# Designing a nanobody against a plasmid stabilization protein

The target is a plasmid stabilization system protein from Cyanobacteriota.

Target sequence: MNYRLIIKDRATQDLRLLANYILVNGNSDVAVKFLNAAEMTFVQLQKTPGMGKVTQLVVSSLGKIRQWRIKDFQDYLIFYRIEDTTVEILRVFHGARDIADVLSELDEEL

Starting nanobody, numbered sequentially along the chain: QVQLVESGGGSVQPGGSLRLSCVVSGYLSSFRRIGWFRQVPGKGLEWVSGITLFFEFEYYADSVKGRFTISQDNAKNTVYLQMNSLKPEDTAMYYCAATKNPYGDEPDYDYWGKGTQVTVSS

Predicted structure:
Amino acid sequence: MNYRLIIKDRATQDLRLLANYILVNGNSDVAVKFLNAAEMTFVQLQKTPGMGKVTQLVVSSLGKIRQWRIKDFQDYLIFYRIEDTTVEILRVFHGARDIADVLSELDEEL
Amino acid sequence: QVQLVESGGGSVQPGGSLRLSCVVSGYLSSFRRIGWFRQVPGKGLEWVSGITLFFEFEYYADSVKGRFTISQDNAKNTVYLQMNSLKPEDTAMYYCAATKNPYGDEPDYDYWGKGTQVTVSS
């Protein structure tokens, strides 16, 4: 099955803000490695989208939301869903966030 | 065969501006990152600025922050370096470089232009 990859604007913004935080509190090499790792992880999810953990019950208009860690940056979680043959990257958060808060934010955005 | 061609160098007085271009003979979107480097004769290469092409995340060396701006125009397969408030110490040969490597602990730039000279003097 060939899946189409869509990265939502909010996910791109999340990544830019996270990379800027890493840059300000660390260095540009780590920030760029973080963005590269996110891209590689998106490609992996596109190939095998079912590998991500189902985050929570289907209790909103969002359907099943899956989560997967960014390669080599295990503190960061990708939130995505599968729509037909499309993998939609919805958000990227630091893993310390409360899952209930994450789901509430996603529901408000959709 | 992919080639990178820099242009826009020249001579300016301190405080002046120049805009460098890096034109990619293939598709710009085939690369993950573009960087600008500079070299003063007899010195090593110095990284100046970079951009991650998919995310359009711009980053800069401390010595040029606030004065230089990197940008991309995918339709023209071109990356720009707008250089403002130029100082004599910005005098160097400027190179653009690109990498397709999406993975690794350190960025490797595999594709290099031949450079364009920037001279800042009164």

All structures and binding outcomes here come from computation, not experiment.

## 1. Positions 54 and 103

Would a binder with tyrosine in place of Phe54 and histidine in place of Tyr103 be predicted to bind less well than the starting nanobody?

No, about as well. Tyr54 in CDR2 rests against target Ile7, and His103 in CDR3 against target Met40, just as the old rings do. These contacts seem to tolerate more polar rings. The starting nanobody remains the reference, the best design so far, on which the next is built.

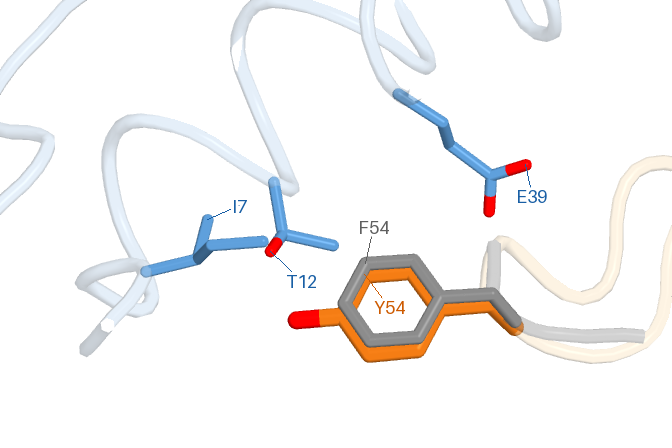
Tyrosine in place of Phe54 near target Ile7, Thr12 and Glu39, with the old side chain gray, the new one orange and target residues blue. Each close-up shows one of several predicted models, with close polar atoms joined by dashes; only those that persist from model to model count as bonds in the text.

## 2. Positions 32 and 57

What happens to predicted binding with asparagine in place of Arg32 and methionine in place of Phe57?

It weakens, and the binder cannot be placed reliably. In the reference, Arg32 in CDR1 forms a salt bridge with target Glu39, while Phe57 in CDR2 covers target Ala19, Asn20, Leu23, Ala31 and Leu35. Losing either the charge or the ring could be responsible.

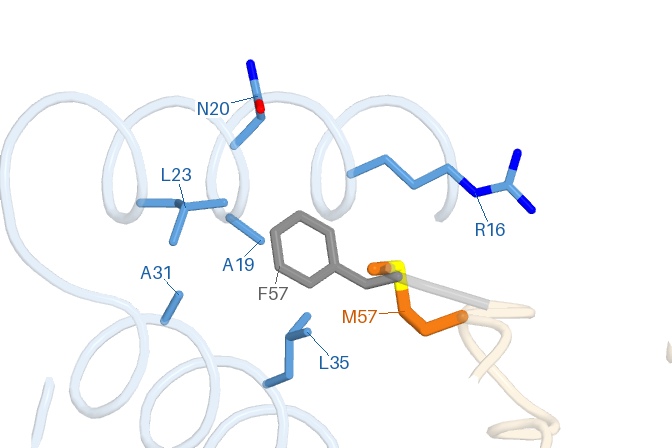
Methionine in place of Phe57, with target Ala19, Asn20, Leu23, Ala31 and Leu35.

## 3. Positions 54 and 103

Are arginine in place of Phe54 and aspartate in place of Tyr103 expected to raise or lower affinity?

They are expected to raise it. Arg54 keeps the contact with target Ile7 and adds packing and a salt bridge with target Glu39. Asp103 leaves target Met40 and only grazes Asn36. The new charge pair is a plausible cause, though its effect is not isolated. Both substitutions enter the reference.

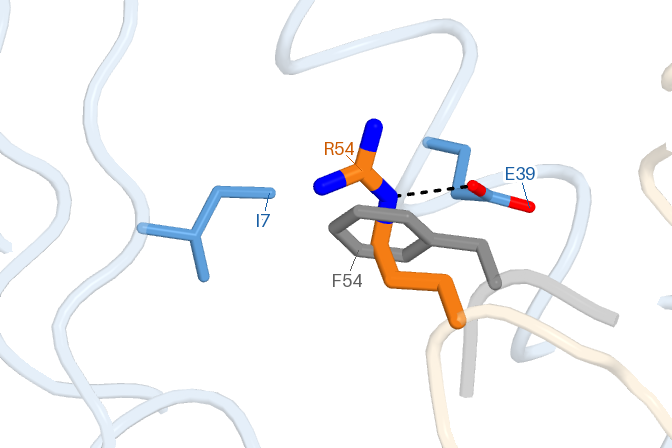
Arginine in place of Phe54, with target Ile7 and Glu39.

## 4. Position 105

Would glycine in place of Asp105 weaken predicted binding?

No, it stays about level. Asp105 in CDR3 has no lasting contact with the target, and glycine merely brushes target Lys33. Binder Asp103 gains contact with target Met40, to no evident benefit. Position 105 appears peripheral, and the reference keeps its aspartate.

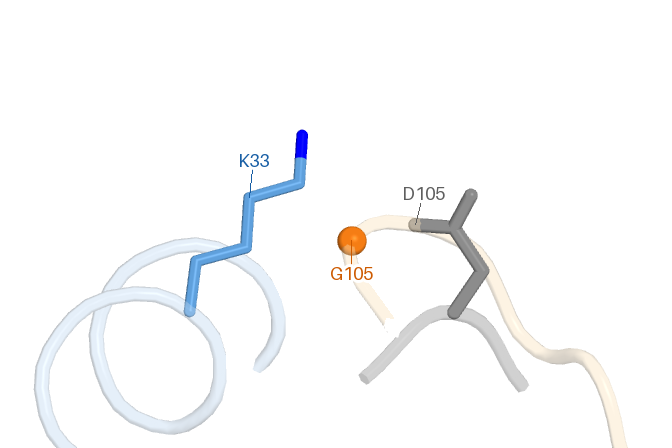
Glycine in place of Asp105, with target Lys33.

## 5. Positions 59 and 103

How does computed binding respond to leucine in place of Tyr59 and proline in place of Asp103?

It falls. Tyr59 in CDR2 lies against target Ser28 and Val32, whereas leucine meets Leu23 and Val32. Pro103 settles against target Asn36 and Met40, and the binder shifts on the target. The new contacts may come at the price of a poorer overall fit, so neither substitution is kept.

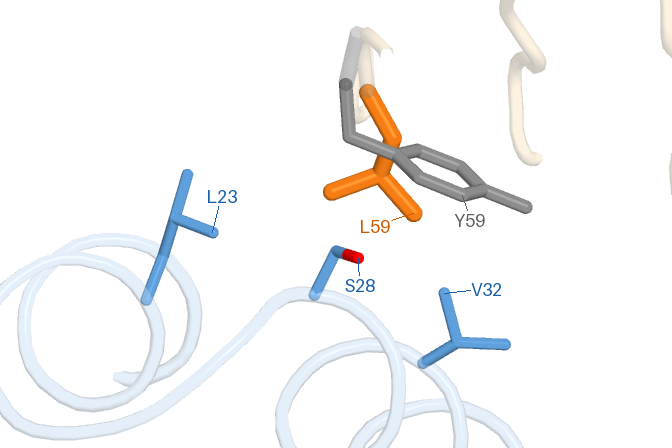
Leucine in place of Tyr59, with target Leu23, Ser28 and Val32.

## 6. Positions 33, 59 and 103

Should we expect higher or lower affinity from threonine in place of Arg33, arginine in place of Tyr59 and glutamate in place of Asp103?

Lower, and no dependable bound structure emerges. In the reference, the binder's Arg33 in CDR1 and Tyr59 both lean on target Val32. Disturbing the cover over this hydrophobic side chain may be costly, but the substitutions cannot be judged separately.

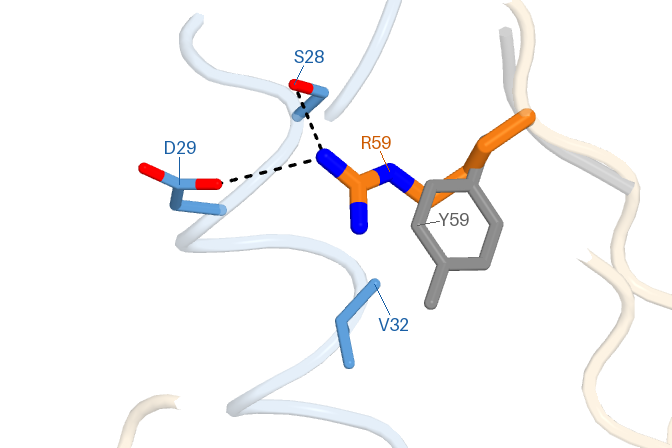
Arginine in place of Tyr59, with target Ser28, Asp29 and Val32.

## 7. Positions 55 and 103

Would a design with glutamate in place of Phe55 and glycine in place of Asp103 be predicted to bind less well than the reference?

Yes, far less well, and its position on the target becomes uncertain. Phe55 in CDR2 sits against target Leu15, Leu35 and Glu39. Glutamate would bring a negative charge beside nonpolar leucines and another acid, a likely mismatch, although the flexibility of Gly103 may also contribute.

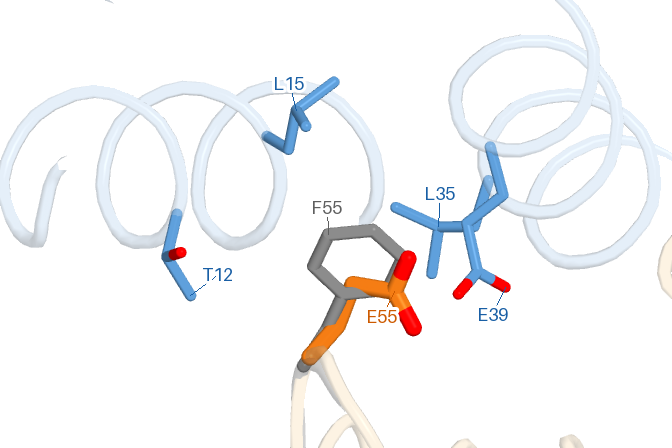
Glutamate in place of Phe55, laid onto the earlier design's pose, with target Thr12, Leu15, Leu35 and Glu39.

## 8. Position 52

What is the impact of tyrosine in place of Thr52 on predicted binding strength?

It increases greatly. The small threonine in CDR2 reaches only target Leu35. Tyrosine extends along the target helix over Val32, Leu35, Asn36 and Glu39, and hydrogen bonds to Asn36 and Glu39. Binder Arg54 stops packing against Glu39 but retains its salt bridge.

A ring tipped with a hydroxyl seems well matched to this surface, where hydrophobic and polar side chains lie together. As the only substitution, Tyr52 earns the credit, and it joins the reference.

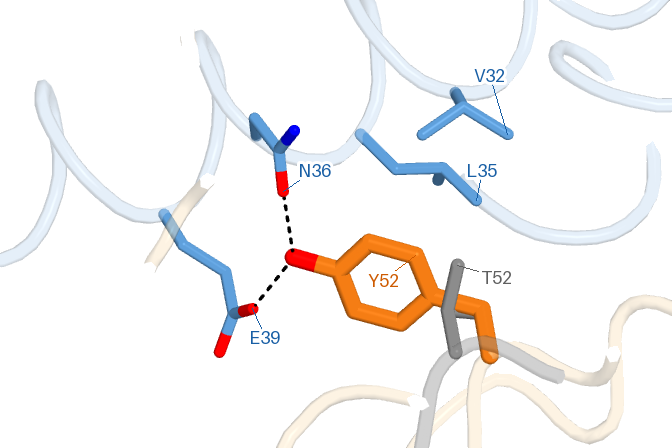
Tyrosine in place of Thr52, with target Val32, Leu35, Asn36 and Glu39.

## 9. Position 105

Is arginine in place of Asp105 expected to enhance or reduce affinity?

Neither. Aspartate only skims target Lys33, and arginine finds no consistent partner. That even a charge reversal matters so little suggests that this position contributes little to the interface. The reference is unchanged.

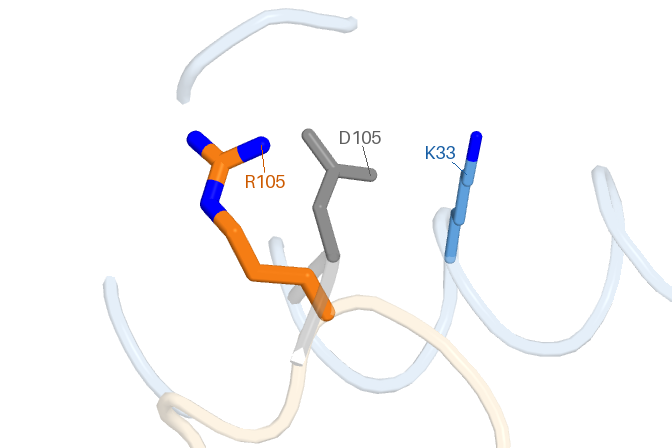
Arginine in place of Asp105, with target Lys33.

## 10. Positions 52 and 57

Would valine in place of Tyr52 and methionine in place of Phe57 make modelled binding weaker?

Yes, much weaker. Val52 touches only target Leu35, giving up tyrosine's broad coverage and hydrogen bonds. Met57 gains target Val32 but loses Asn20 and Leu23. Both substitutions remove a ring from the interface, and either may account for much of the decline.

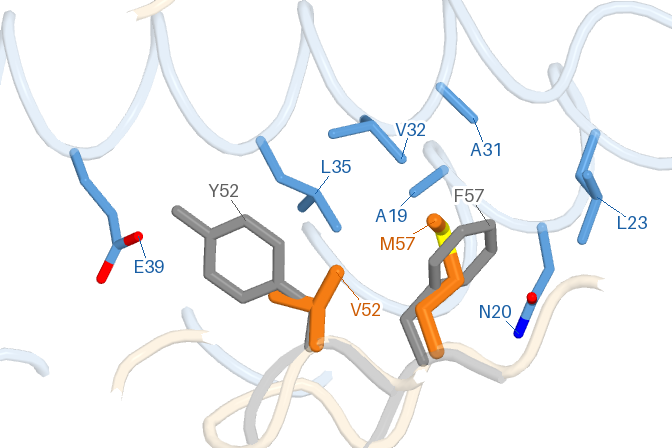
Methionine in place of Phe57 and valine in place of Tyr52, with target Asn20, Leu23, Val32, Leu35 and Glu39.

## 11. Positions 52, 56 and 104

What do leucine in place of Tyr52, aspartate in place of Glu56 and asparagine in place of Gly104 do to predicted binding?

They weaken it. Leu52 holds target Val32 and Leu35, but its side chain cannot hydrogen bond, and binder Arg33 loses Val32. Asp56, like the glutamate, hardly reaches target Arg16. Asn104 in CDR3 adds packing and hydrogen bonds at target Asn36 and the Lys33 backbone, apparently too little to make up for the tyrosine.

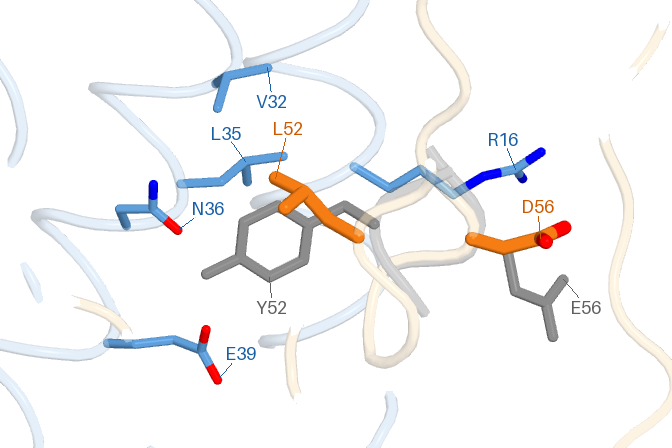
Leucine in place of Tyr52 and aspartate in place of Glu56, with target Arg16, Val32, Leu35, Asn36 and Glu39.

## 12. Positions 33 and 54

Should lysine in place of both Arg33 and Arg54 raise or lower computed affinity?

It lowers it, although the charges are preserved. Binder Lys33 only brushes target Val32 and Asn36. Lys54 keeps target Ile7 but loses the salt bridge to Glu39, and Tyr52 no longer packs against target Asn36. Arginine's reach and broad, flat tip probably matter at one or both positions.

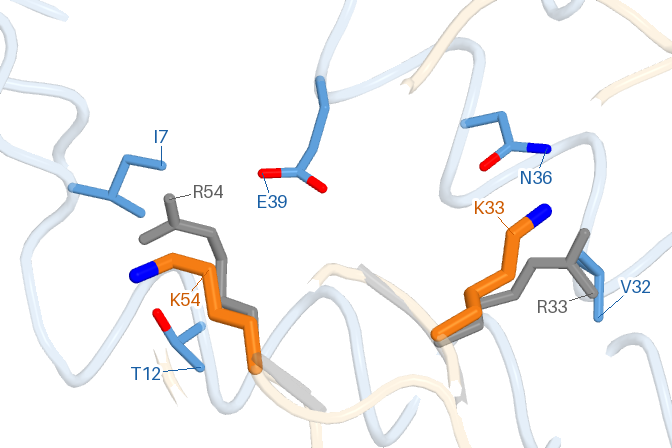
Lysine in place of Arg54 and Arg33, with target Ile7, Val32, Asn36 and Glu39.

## 13. Positions 32 and 54

Would a binder with threonine in place of Arg32 and histidine in place of Arg54 be expected to bind less well?

Yes. Each arginine forms a salt bridge with target Glu39. Thr32 scarcely reaches that acid, while His54 offers it a hydrogen bond and loses target Ile7. This suggests that Glu39 is better served by long, positively charged partners.

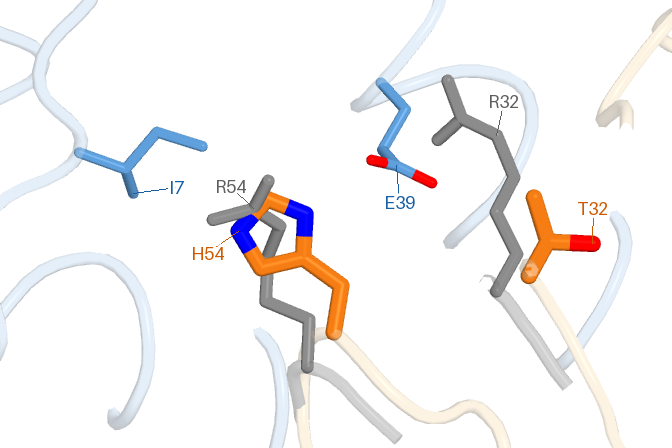
Histidine in place of Arg54 and threonine in place of Arg32, with target Ile7 and Glu39.

## 14. Position 52

How does histidine in place of Tyr52 affect predicted binding strength?

It drops sharply. Histidine still hydrogen bonds to target Asn36 and Glu39, but its packing shrinks to Leu35, and binder Arg33 loses target Val32. Hydrogen bonds alone seem insufficient here without the coverage of the larger ring.

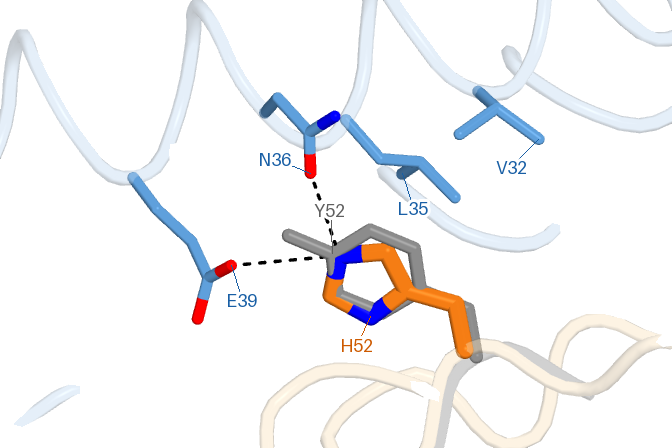
Histidine in place of Tyr52, with target Val32, Leu35, Asn36 and Glu39.

## 15. Positions 32, 54 and 55

Are histidine in place of Arg32, glutamine in place of Arg54 and methionine in place of Phe55 expected to help or harm affinity?

They are expected to harm it severely, and the complex cannot be modelled with confidence. Gone are the arginines that pair with target Glu39 and the ring that meets target Thr12, Leu15, Leu35 and Glu39. Lost charge and lost packing probably add up.

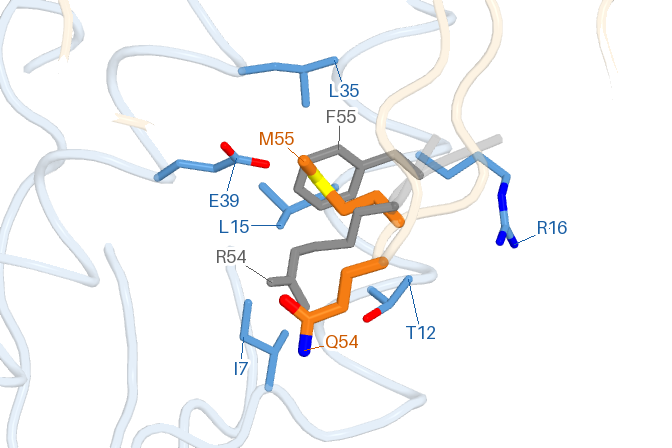
Methionine in place of Phe55 and glutamine in place of Arg54, with target Ile7, Thr12, Leu15, Leu35 and Glu39.

## 16. Positions 55 and 104

Would leucine in place of Phe55 and serine in place of Gly104 leave predicted binding below the reference?

Yes. Leu55 keeps target Thr12, Leu15 and Leu35 but misses Glu39, while Ser104 rests on target Asn36. Tyr52 gains a hydrogen bond to the backbone of target Val32, but loses its bond to Glu39 and its packing against Asn36. Binder Arg33 also leaves Val32. The cost may lie partly in these disturbed neighbors.

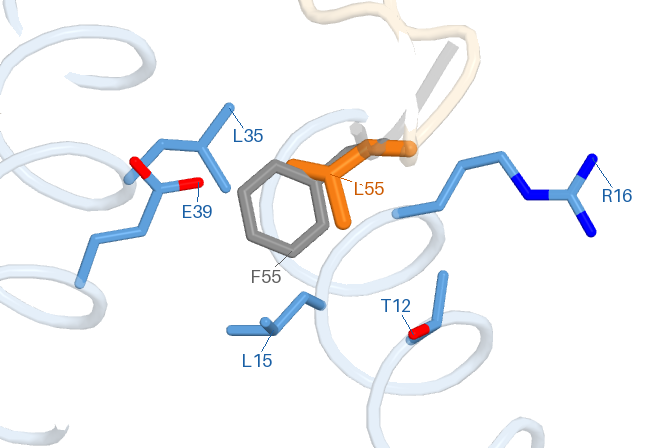
Leucine in place of Phe55, with target Thr12, Leu15, Leu35 and Glu39.

## 17. Position 52

What does tryptophan in place of Tyr52 do to computed binding?

It weakens it greatly. Tryptophan covers the same target residues and hydrogen bonds to Glu39, but the bond to Asn36 disappears. Binder Arg33 loses target Val32, while Asp105 gains target Lys33. These modest differences do not fully explain so large a drop, though the bulkier ring may fit poorly. Tyr52 stays.

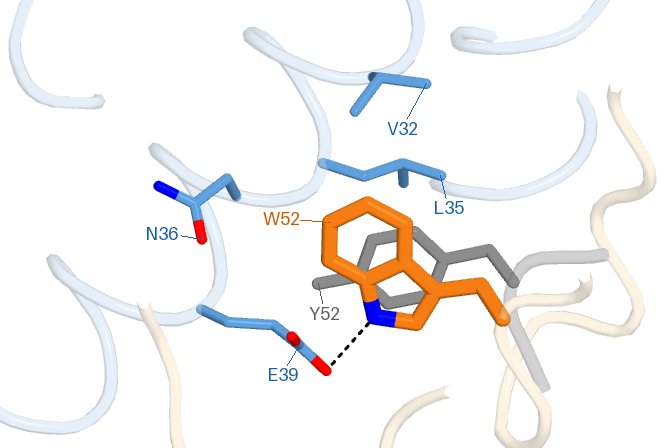
Tryptophan in place of Tyr52, with target Val32, Leu35, Asn36 and Glu39.

## 18. Positions 55, 103 and 105

Should we expect affinity to rise or fall with tyrosine in place of Phe55, lysine in place of Asp103 and glycine in place of Asp105?

It is expected to rise. Tyr55 preserves the phenylalanine's contacts, adds target Arg16 and hydrogen bonds to target Glu39, as Tyr52 gives up its own bond to that acid. Lys103 only grazes target Asn36, losing the aspartate's backbone hydrogen bond, and Gly105 has no stable contact. Tyr55 is the likeliest contributor, but it is not tested alone. All three substitutions are carried forward.

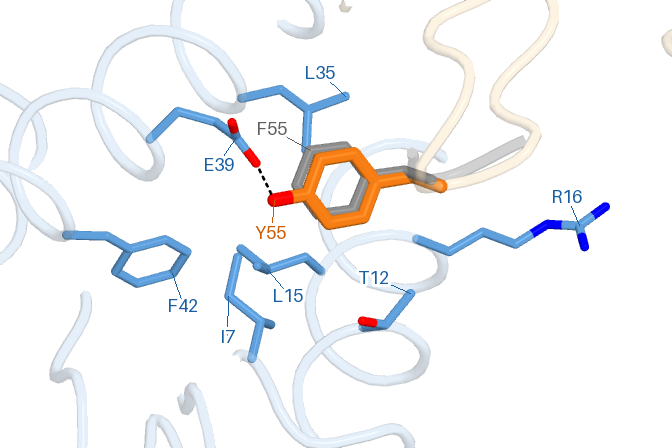
Tyrosine in place of Phe55, with target Thr12, Leu15, Arg16, Leu35 and Glu39.

## What does this target want from a binder?

Design 18 is the best overall, with a confidently modelled interface and far better predicted binding than the starting nanobody. It differs from the start at Tyr52, Arg54, Tyr55, Lys103 and Gly105.

Final sequence: QVQLVESGGGSVQPGGSLRLSCVVSGYLSSFRRIGWFRQVPGKGLEWVSGIYLRYEFEYYADSVKGRFTISQDNAKNTVYLQMNSLKPEDTAMYYCAATKNPKGGEPDYDYWGKGTQVTVSS

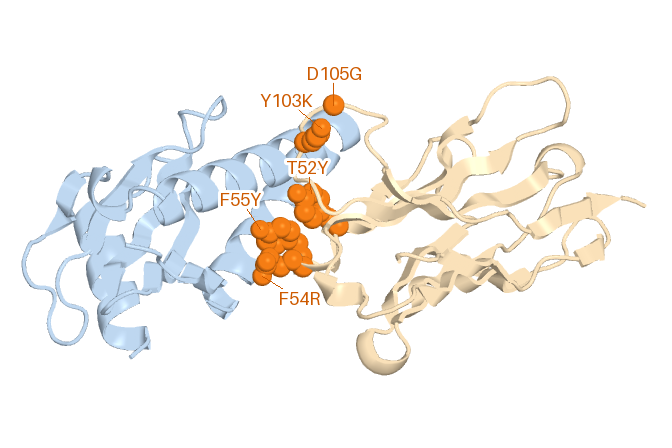
The final complex, with the target pale blue, the binder pale orange and side chains that differ from the start as orange spheres.

The predictions favor an aromatic CDR2 spread across the target's helices around Leu35. The clearest preference is for tyrosine at binder position 52, which combines packing with a hydrogen bond to target Asn36. On the less direct evidence of combined substitutions, they also favor tyrosine or phenylalanine at 55 against target Leu15 and Leu35, phenylalanine at 57 over target Ala19, Leu23 and Ala31, and tyrosine at 59 beside target Ser28 and Val32.

Around these rings, they favor arginines at binder positions 32 and 54 to pair with target Glu39, and at 33 to cover target Val32. CDR3 appears to matter less: Pro102 rests on target Met40, while positions 103 and 105 accept varied side chains.

The predictions argue against aliphatic residues, histidine or tryptophan at 52, an acid at 55, removing the other interface rings, and shortening the arginines, even to lysine.